The starting design was a 92-residue minibinder against EhpN from Enterobacterales.

Target sequence: MECKQKGHQVIVEEIKYMLKEMDVRMDDNFTDLGGNSIMAMIITDNLQKKYSINIELAQLLGSKIGEIELKPLGK

Starting design: PSEEELLRLIDEALESVVDFLRENNIDEELIEEMVDLVQEAKKELSKKGKKFLLILLAEMIEVLKNGEYDDKQIINALIRYLRKKLRKARNQ

Folding the sequences together gives this model.
């Protein structure tokens, strides 16, 4: 019954795909890796639509990946 | 910047985005929907929300000119983002 859903790991994988970067870690900042606000907007939209993960765009742009608050869909 | 300055900067950035989208034959209905939401955001978002909107619009101009992403995908993502932020602002 242990669910392996790891929301932050899903975010890491989306970032890897968007930036074509294989070395993305929980303590990285998306913008330090070369991400911009438009990429972040697309990632946030994809996370919601594909994985039902809701995050704040500002947190993706300003927080360490592992520190981003994961909100249930509908918040 | 003062709130009055922010609103003017948002208008200028929006105009640049719209001009680019029309030049690239993006559907007028989609452009109008985006514009309407930005105008609502100017009235309803906090000063911090307006500052972030300006950043999004300014960066959108750069990304659109580079051509790395589908223009419609970018616009629809912005529309969806603005709808969520406006809904939350009205519930405050």
């Amino acid at each position: 019954m242990e669910c392996k859903q790891k929301g932050h790991q899903v975010i890491v994988e989306e970032i890897k795909y968007m930036l074509k970067e294989m070395d993305v870690r929980m303590d990285d900042n998306f913008t330090d890796l070369g991400g911009n606000s438009i990429m972040a907007m697309i990632i946030t939209d994809n996370l919601q639509k594909k994985y039902s993960i809701n995050i704040e765009l500002a947190q993706l742009l300003g927080s360490k990946i592992g520190e981003i608050e994961l909100k249930p869909l509908g918040k | 910047p003062s709130e009055e300055e922010l609103l003017r900067l948002i208008d200028e950035a929006l105009e640049s985005v719209v001009d680019f989208l029309r030049e690239n034959n993006i559907d007028e209905e989609l452009i109008e929907e985006m514009v309407d939401l930005v105008q609502e955001a100017k009235k309803e978002l906090s000063k911090k929300g307006k500052k972030f909107l300006l950043i999004l619009l300014a960066e959108m101009i750069e990304v659109l000119k580079n051509g790395e992403y589908d223009d419609k995908q970018i616009i629809n993502a912005l529309i969806r983002y603005l709808r969520k932020k406006l809904r939350k602002a009205r519930n405050q």

All structures and effects described here came from computation rather than experiment. The binder met the target through helices 3 and 4 and the loop between them. Its Phe52 and Leu56 lay against target Leu57, while its Met60, Val63 and Ile74 gathered around target Ile38. Binder Glu59 hydrogen-bonded to the backbone and side chain of target Ser37. On helix 4, Ala77 and Leu78 touched target Met41, and Arg80 and Lys88 formed salt bridges with target Asp45 and Glu56, respectively.

## Trial 1

The edit A77L was favored by the calculation. Alanine had touched only target Met41, whereas leucine also reached Ile42 and Asp45 on the same target helix. The larger nonpolar side chain probably filled spare room, outweighing contacts lost by binder Tyr69 and Leu78. This variant became the template, the best design so far and the base for further edits.

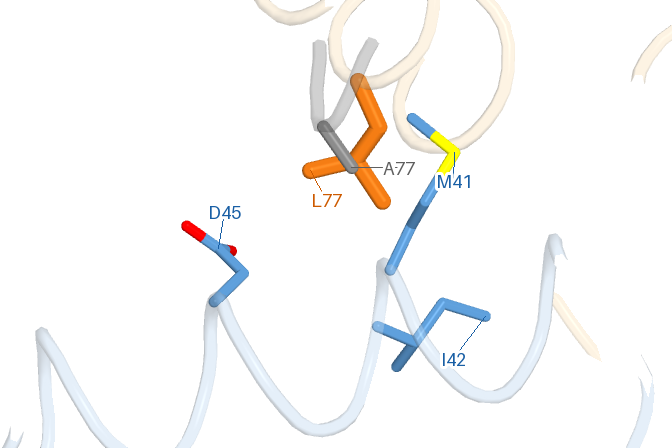
A77L beside target Met41, Ile42 and Asp45, with the old side chain gray, the new one orange and target residues blue. Only one of the repeated predictions is pictured each time, with dashes for its possible hydrogen bonds; the discussion ignores those that don't recur across predictions.

## Trial 2

Together, F52Y, L56H, E59N and Y69G were strongly disfavored and were dropped. The variant could not be placed reliably on the target. Added polarity at binder positions 52 and 56, loss of the carboxylate facing target Ser37, or removal of the ring against target Met18 and Ile42 could each have contributed.

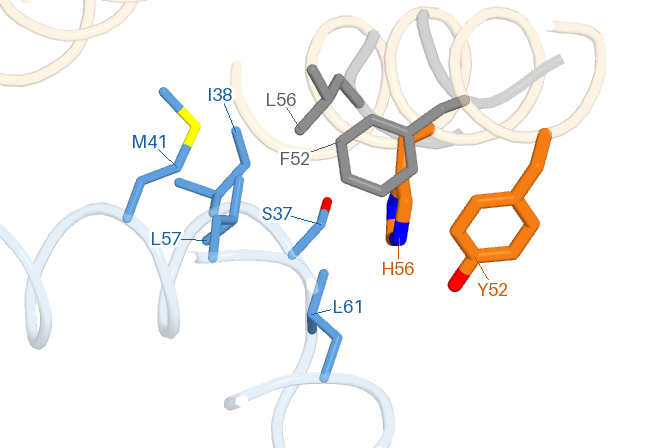
F52Y and L56H, overlaid on the template's pose, near target Ser37, Leu57 and Leu61.

## Trial 3

The calculation strongly favored E59D, which entered the template. Aspartate on helix 3 kept both hydrogen bonds to target Ser37 and the contact with Asn36, and added one with Ile38. Ser37 lies at the start of a target helix, where exposed backbone amides commonly welcome a negative charge, and the shorter side chain may have seated its carboxylate there more snugly.

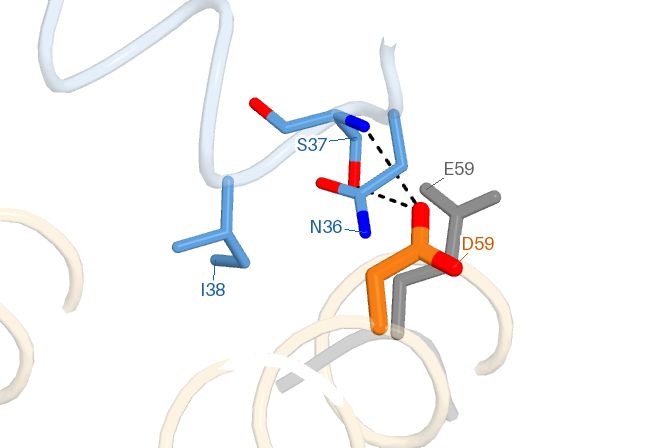
E59D beside target Asn36, Ser37 and Ile38.

## Trial 4

R80K made little difference and was not adopted. Lysine preserved the salt bridge to target Asp45, gained a hydrogen bond to target Gln48 and avoided arginine's close approach to target Lys49. Either positive side chain appeared adequate here.

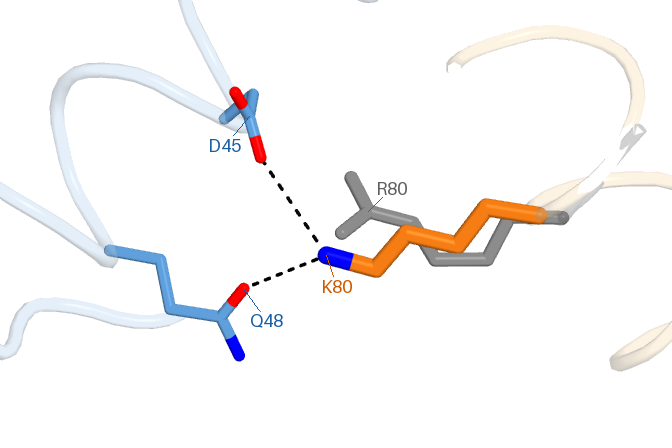
R80K with target Asp45 and Gln48.

## Trial 5

L56I was disfavored by the calculation, so leucine stayed. Isoleucine kept the contact with target Met41 but exchanged Ser37 for Leu57. One turn away, binder Phe52 lost target Ser37 and Leu57 while gaining Ala58, suggesting that the β-branched side chain unsettled its bulky neighbor.

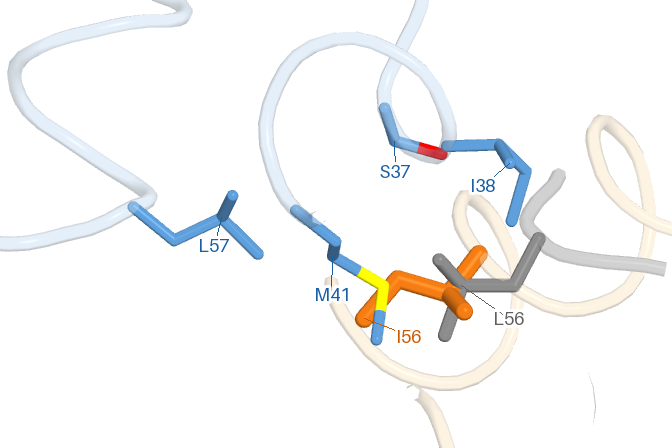
L56I among target Ser37, Met41 and Leu57.

## Trial 6

The combination of F52L, I55R and R80K was favored, and all three were carried forward. Leu52 retained only target Leu57 from the ring's contacts, but binder Leu56 now reached that residue too. Arg55 made a backbone hydrogen bond with target Ser37, which isoleucine had only grazed, and Lys80 kept the bridge to target Asp45. Since R80K alone had been neutral, the helix 3 edits were the likelier source of the gain.

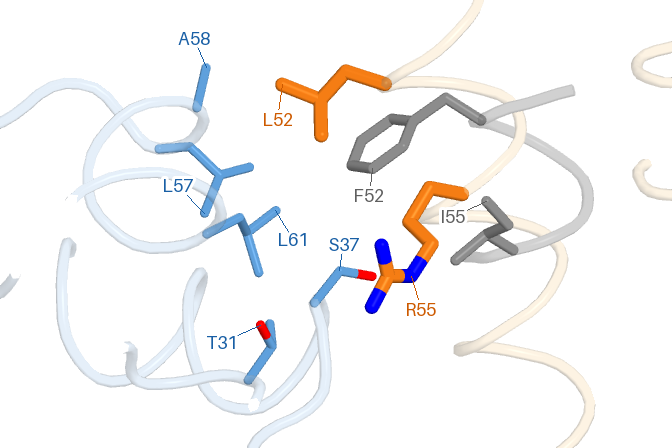
F52L and I55R near target Ser37, Leu57 and Leu61.

## Trial 7

D59Q, L77M and K80E were strongly disfavored as a set, leaving the template unchanged. No dependable binding arrangement emerged. Glutamine removed the charge facing target Ser37, methionine replaced a well-packed leucine, and glutamate would be expected to repel target Asp45, but their effects could not be separated.

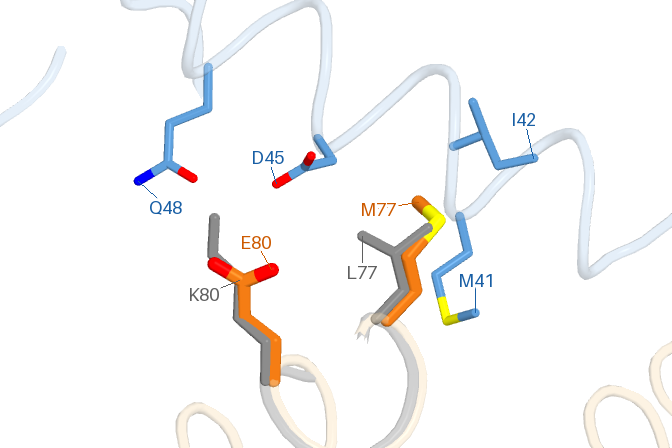
L77M and K80E, overlaid on the template's pose, near target Met41, Ile42 and Asp45.

## Trial 8

The calculation strongly disfavored L56A, and it was discarded. Leucine had rested against target Ser37, Met41 and Leu57, whereas alanine scarcely reached the surface. Binder Leu77 also lost target Met41. The truncation probably left a cavity within the nonpolar interface.

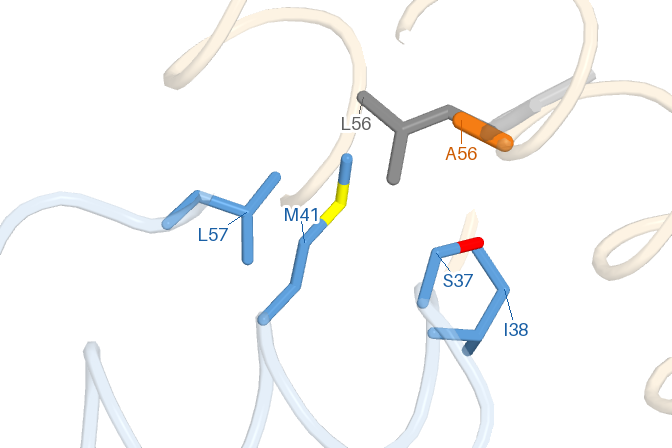
L56A facing target Ser37, Met41 and Leu57.

## Trial 9

Applied together, L56I, Y69F, K72E and K84E were favored and gave the new template. In the loop, Phe69 added target Met39 to tyrosine's contacts with Met18 and Ile42, a patch plausibly suited to a ring without a hydroxyl. Ile56 held target Met41 and Leu57, and neither new glutamate made substantial contact. Binder Lys80 gained a hydrogen bond to target Gln48 as binder Arg55 lost its own to target Ser37. No single edit could be credited, and L56I, disfavored earlier, may have been either offset or better tolerated beside binder Leu52.

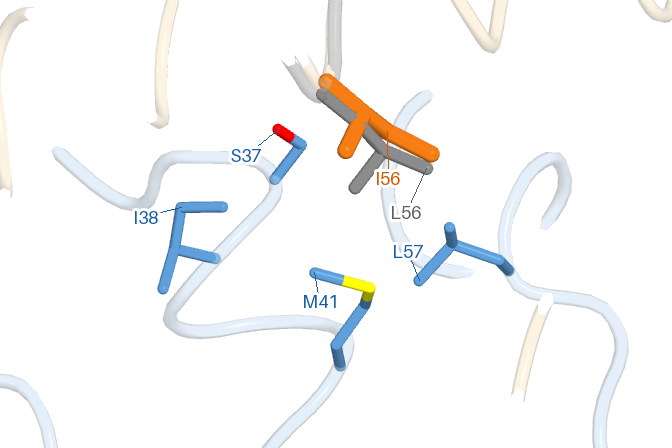
L56I beside target Ser37, Met41 and Leu57.

## Trial 10

D59F was strongly disfavored by the calculation and was not kept. The ring touched target Asn36 but could form neither hydrogen bond to Ser37, and binder Phe69 and Leu77 lost target Met39 and Met41, respectively. Nonpolar bulk was apparently no substitute for the polar anchor.

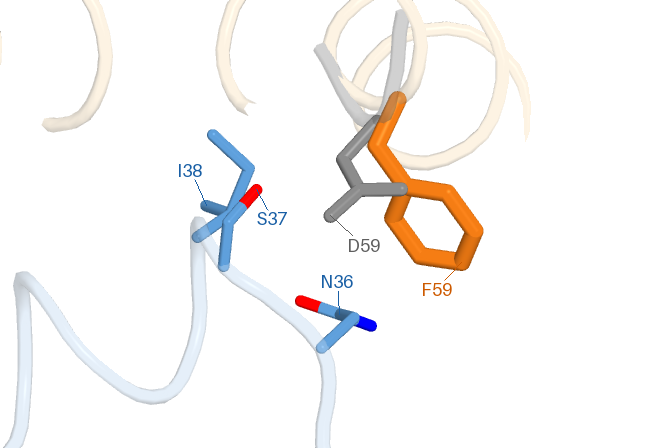
D59F with target Asn36, Ser37 and Ile38.

## Trial 11

R55K, D59R and K88T were jointly disfavored by a wide margin, and the template stood. Arg59 lay against target Asn36 and Ile38 without bonding to Ser37. Thr88 gave up both the salt bridge to target Glu56 and a hydrogen bond to the backbone of target Lys75. These losses probably mattered more than binder position 55, which was peripheral before and after.

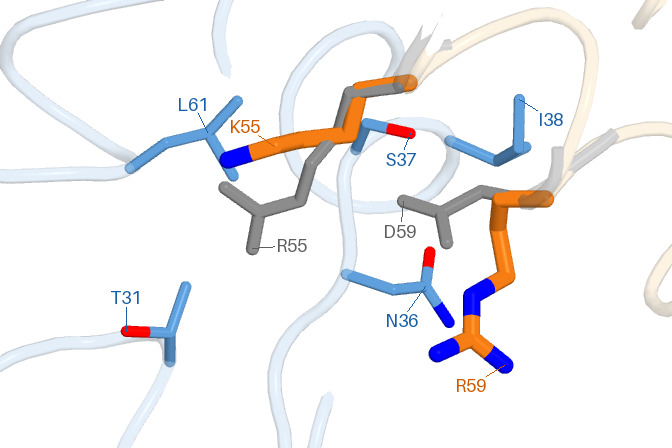
D59R and R55K near target Asn36, Ser37 and Ile38.

## Trial 12

The edits L52A, I56L and D59N were strongly disfavored, and none was retained. Ala52 lost target Leu57 and Ala58, Leu56 traded target Leu57 for Ile38, and Asn59 no longer bonded to the backbone of target Ser37. The binder shifted and its Lys80 salt bridge broke. New contacts, including a bridge from binder Glu68 to target Lys20, evidently did not compensate.

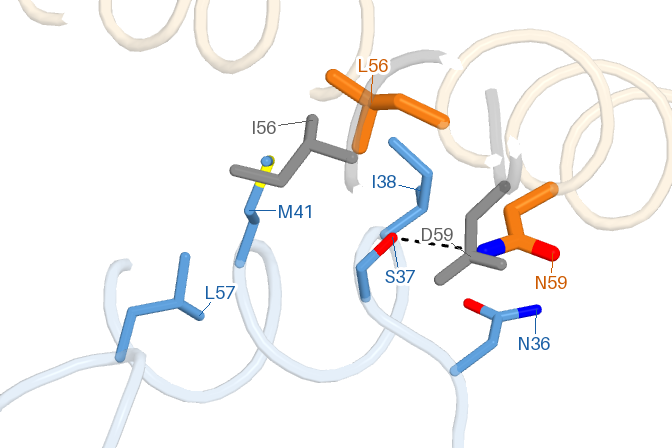
D59N and I56L among target Ser37, Ile38, Met41 and Leu57.

## Trial 13

The calculation was essentially indifferent to L52I, so the template kept leucine. Isoleucine held target Ala58 but lost Leu57, while binder Asp59 gained target Ile38. An aliphatic side chain of equal size seemed to serve about as well.

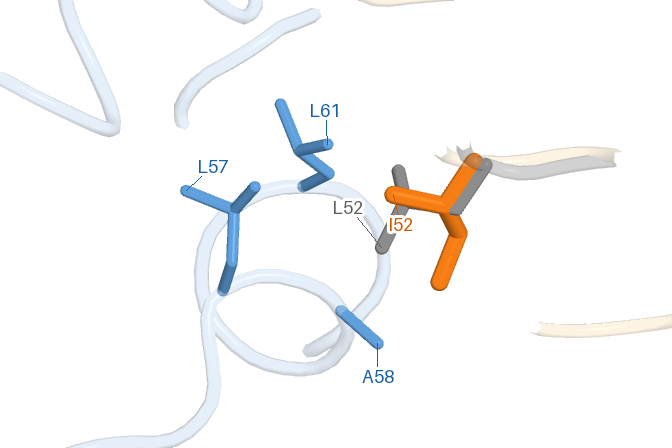
L52I beside target Leu57, Ala58 and Leu61.

## Trial 14

I75V was neutral and was not carried forward. Neither residue at this helix 4 position touched the target consistently, which probably explains why losing one carbon mattered so little.

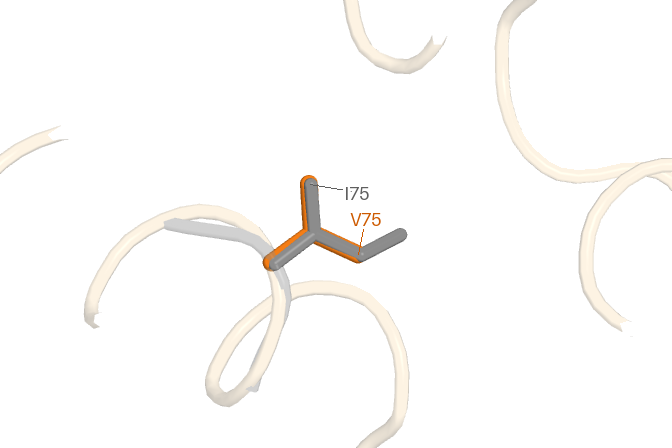
I75V, with no target residue near enough to show.

## Trial 15

L52F, a return to the starting residue, was disfavored, and leucine remained. The ring added target Leu61 to the contacts with Leu57 and Ala58, but binder Ile56 lost target Met41. The extra bulk may have cost more in neighboring packing than it gained directly.

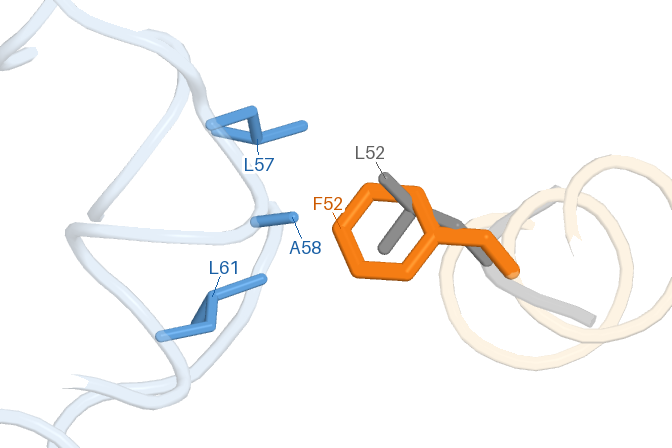
L52F against target Leu57, Ala58 and Leu61.

## Trial 16

In combination, L52V, D59Y and K88E were strongly disfavored by the calculation and were set aside. Val52 lost target Leu57, Tyr59 lacked the hydrogen bonds to target Ser37, and Glu88 put a negative charge beside target Glu56 in place of a salt bridge. Binder Phe69 and Tyr81 also lost contacts with target methionines. Any of these changes could have contributed.

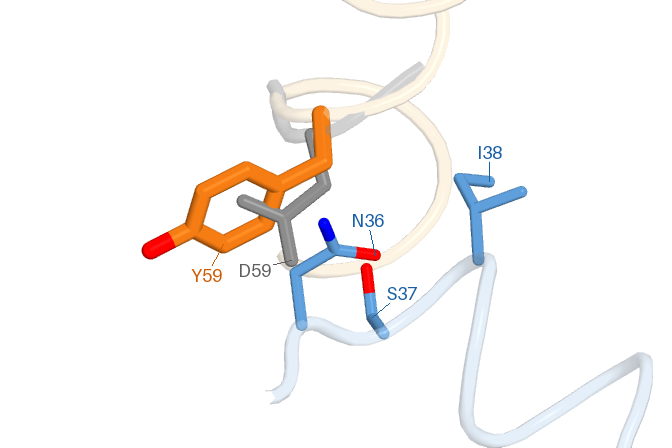
D59Y near target Asn36, Ser37 and Ile38.

## Final design and target preferences

The best design overall came from trial 9 and was strongly favored over the start. It carried F52L, I55R, L56I, E59D, Y69F, K72E, A77L, R80K and K84E, and its interface was predicted with confidence.

Final design: PSEEELLRLIDEALESVVDFLRENNIDEELIEEMVDLVQEAKKELSKKGKKLLLRILADMIEVLKNGEFDDEQIINLLIKYLREKLRKARNQ

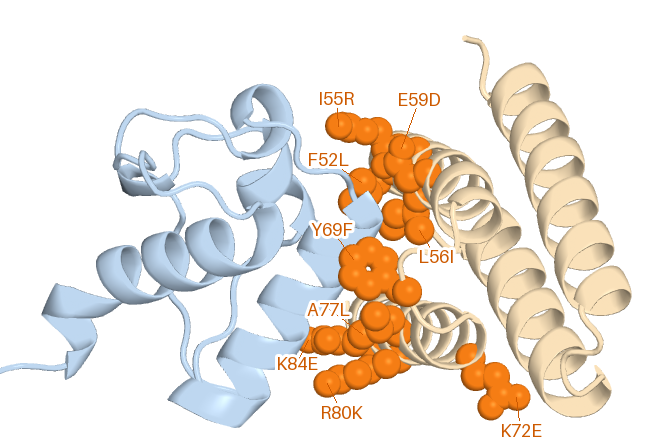
The final complex, with the target pale blue, the binder pale orange and side chains that differ from the start as orange spheres.

The predictions favored aspartate at binder position 59, hydrogen-bonded to both the backbone and side chain of target Ser37. Around it they favored nonpolar packing: leucine or isoleucine at 52 near target Leu57 and Ala58, a large aliphatic residue at 56 against target Met41, and leucine at 77 across target Met41 and Ile42. The best model also set Phe69 on target Met18, Met39 and Ile42, and Met60, Val63 and Ile74 on target Ile38, although none of these binder residues was tested alone. Its lysines complemented the target's acids, with position 80 meeting Asp45 and positions 85 and 88 meeting Glu56.

The predictions disfavored alanine at binder position 56, phenylalanine at 52 and every variant lacking a carboxylate at 59. They also went against acidic residues opposite target Asp45 or Glu56, though that evidence came only from combined edits.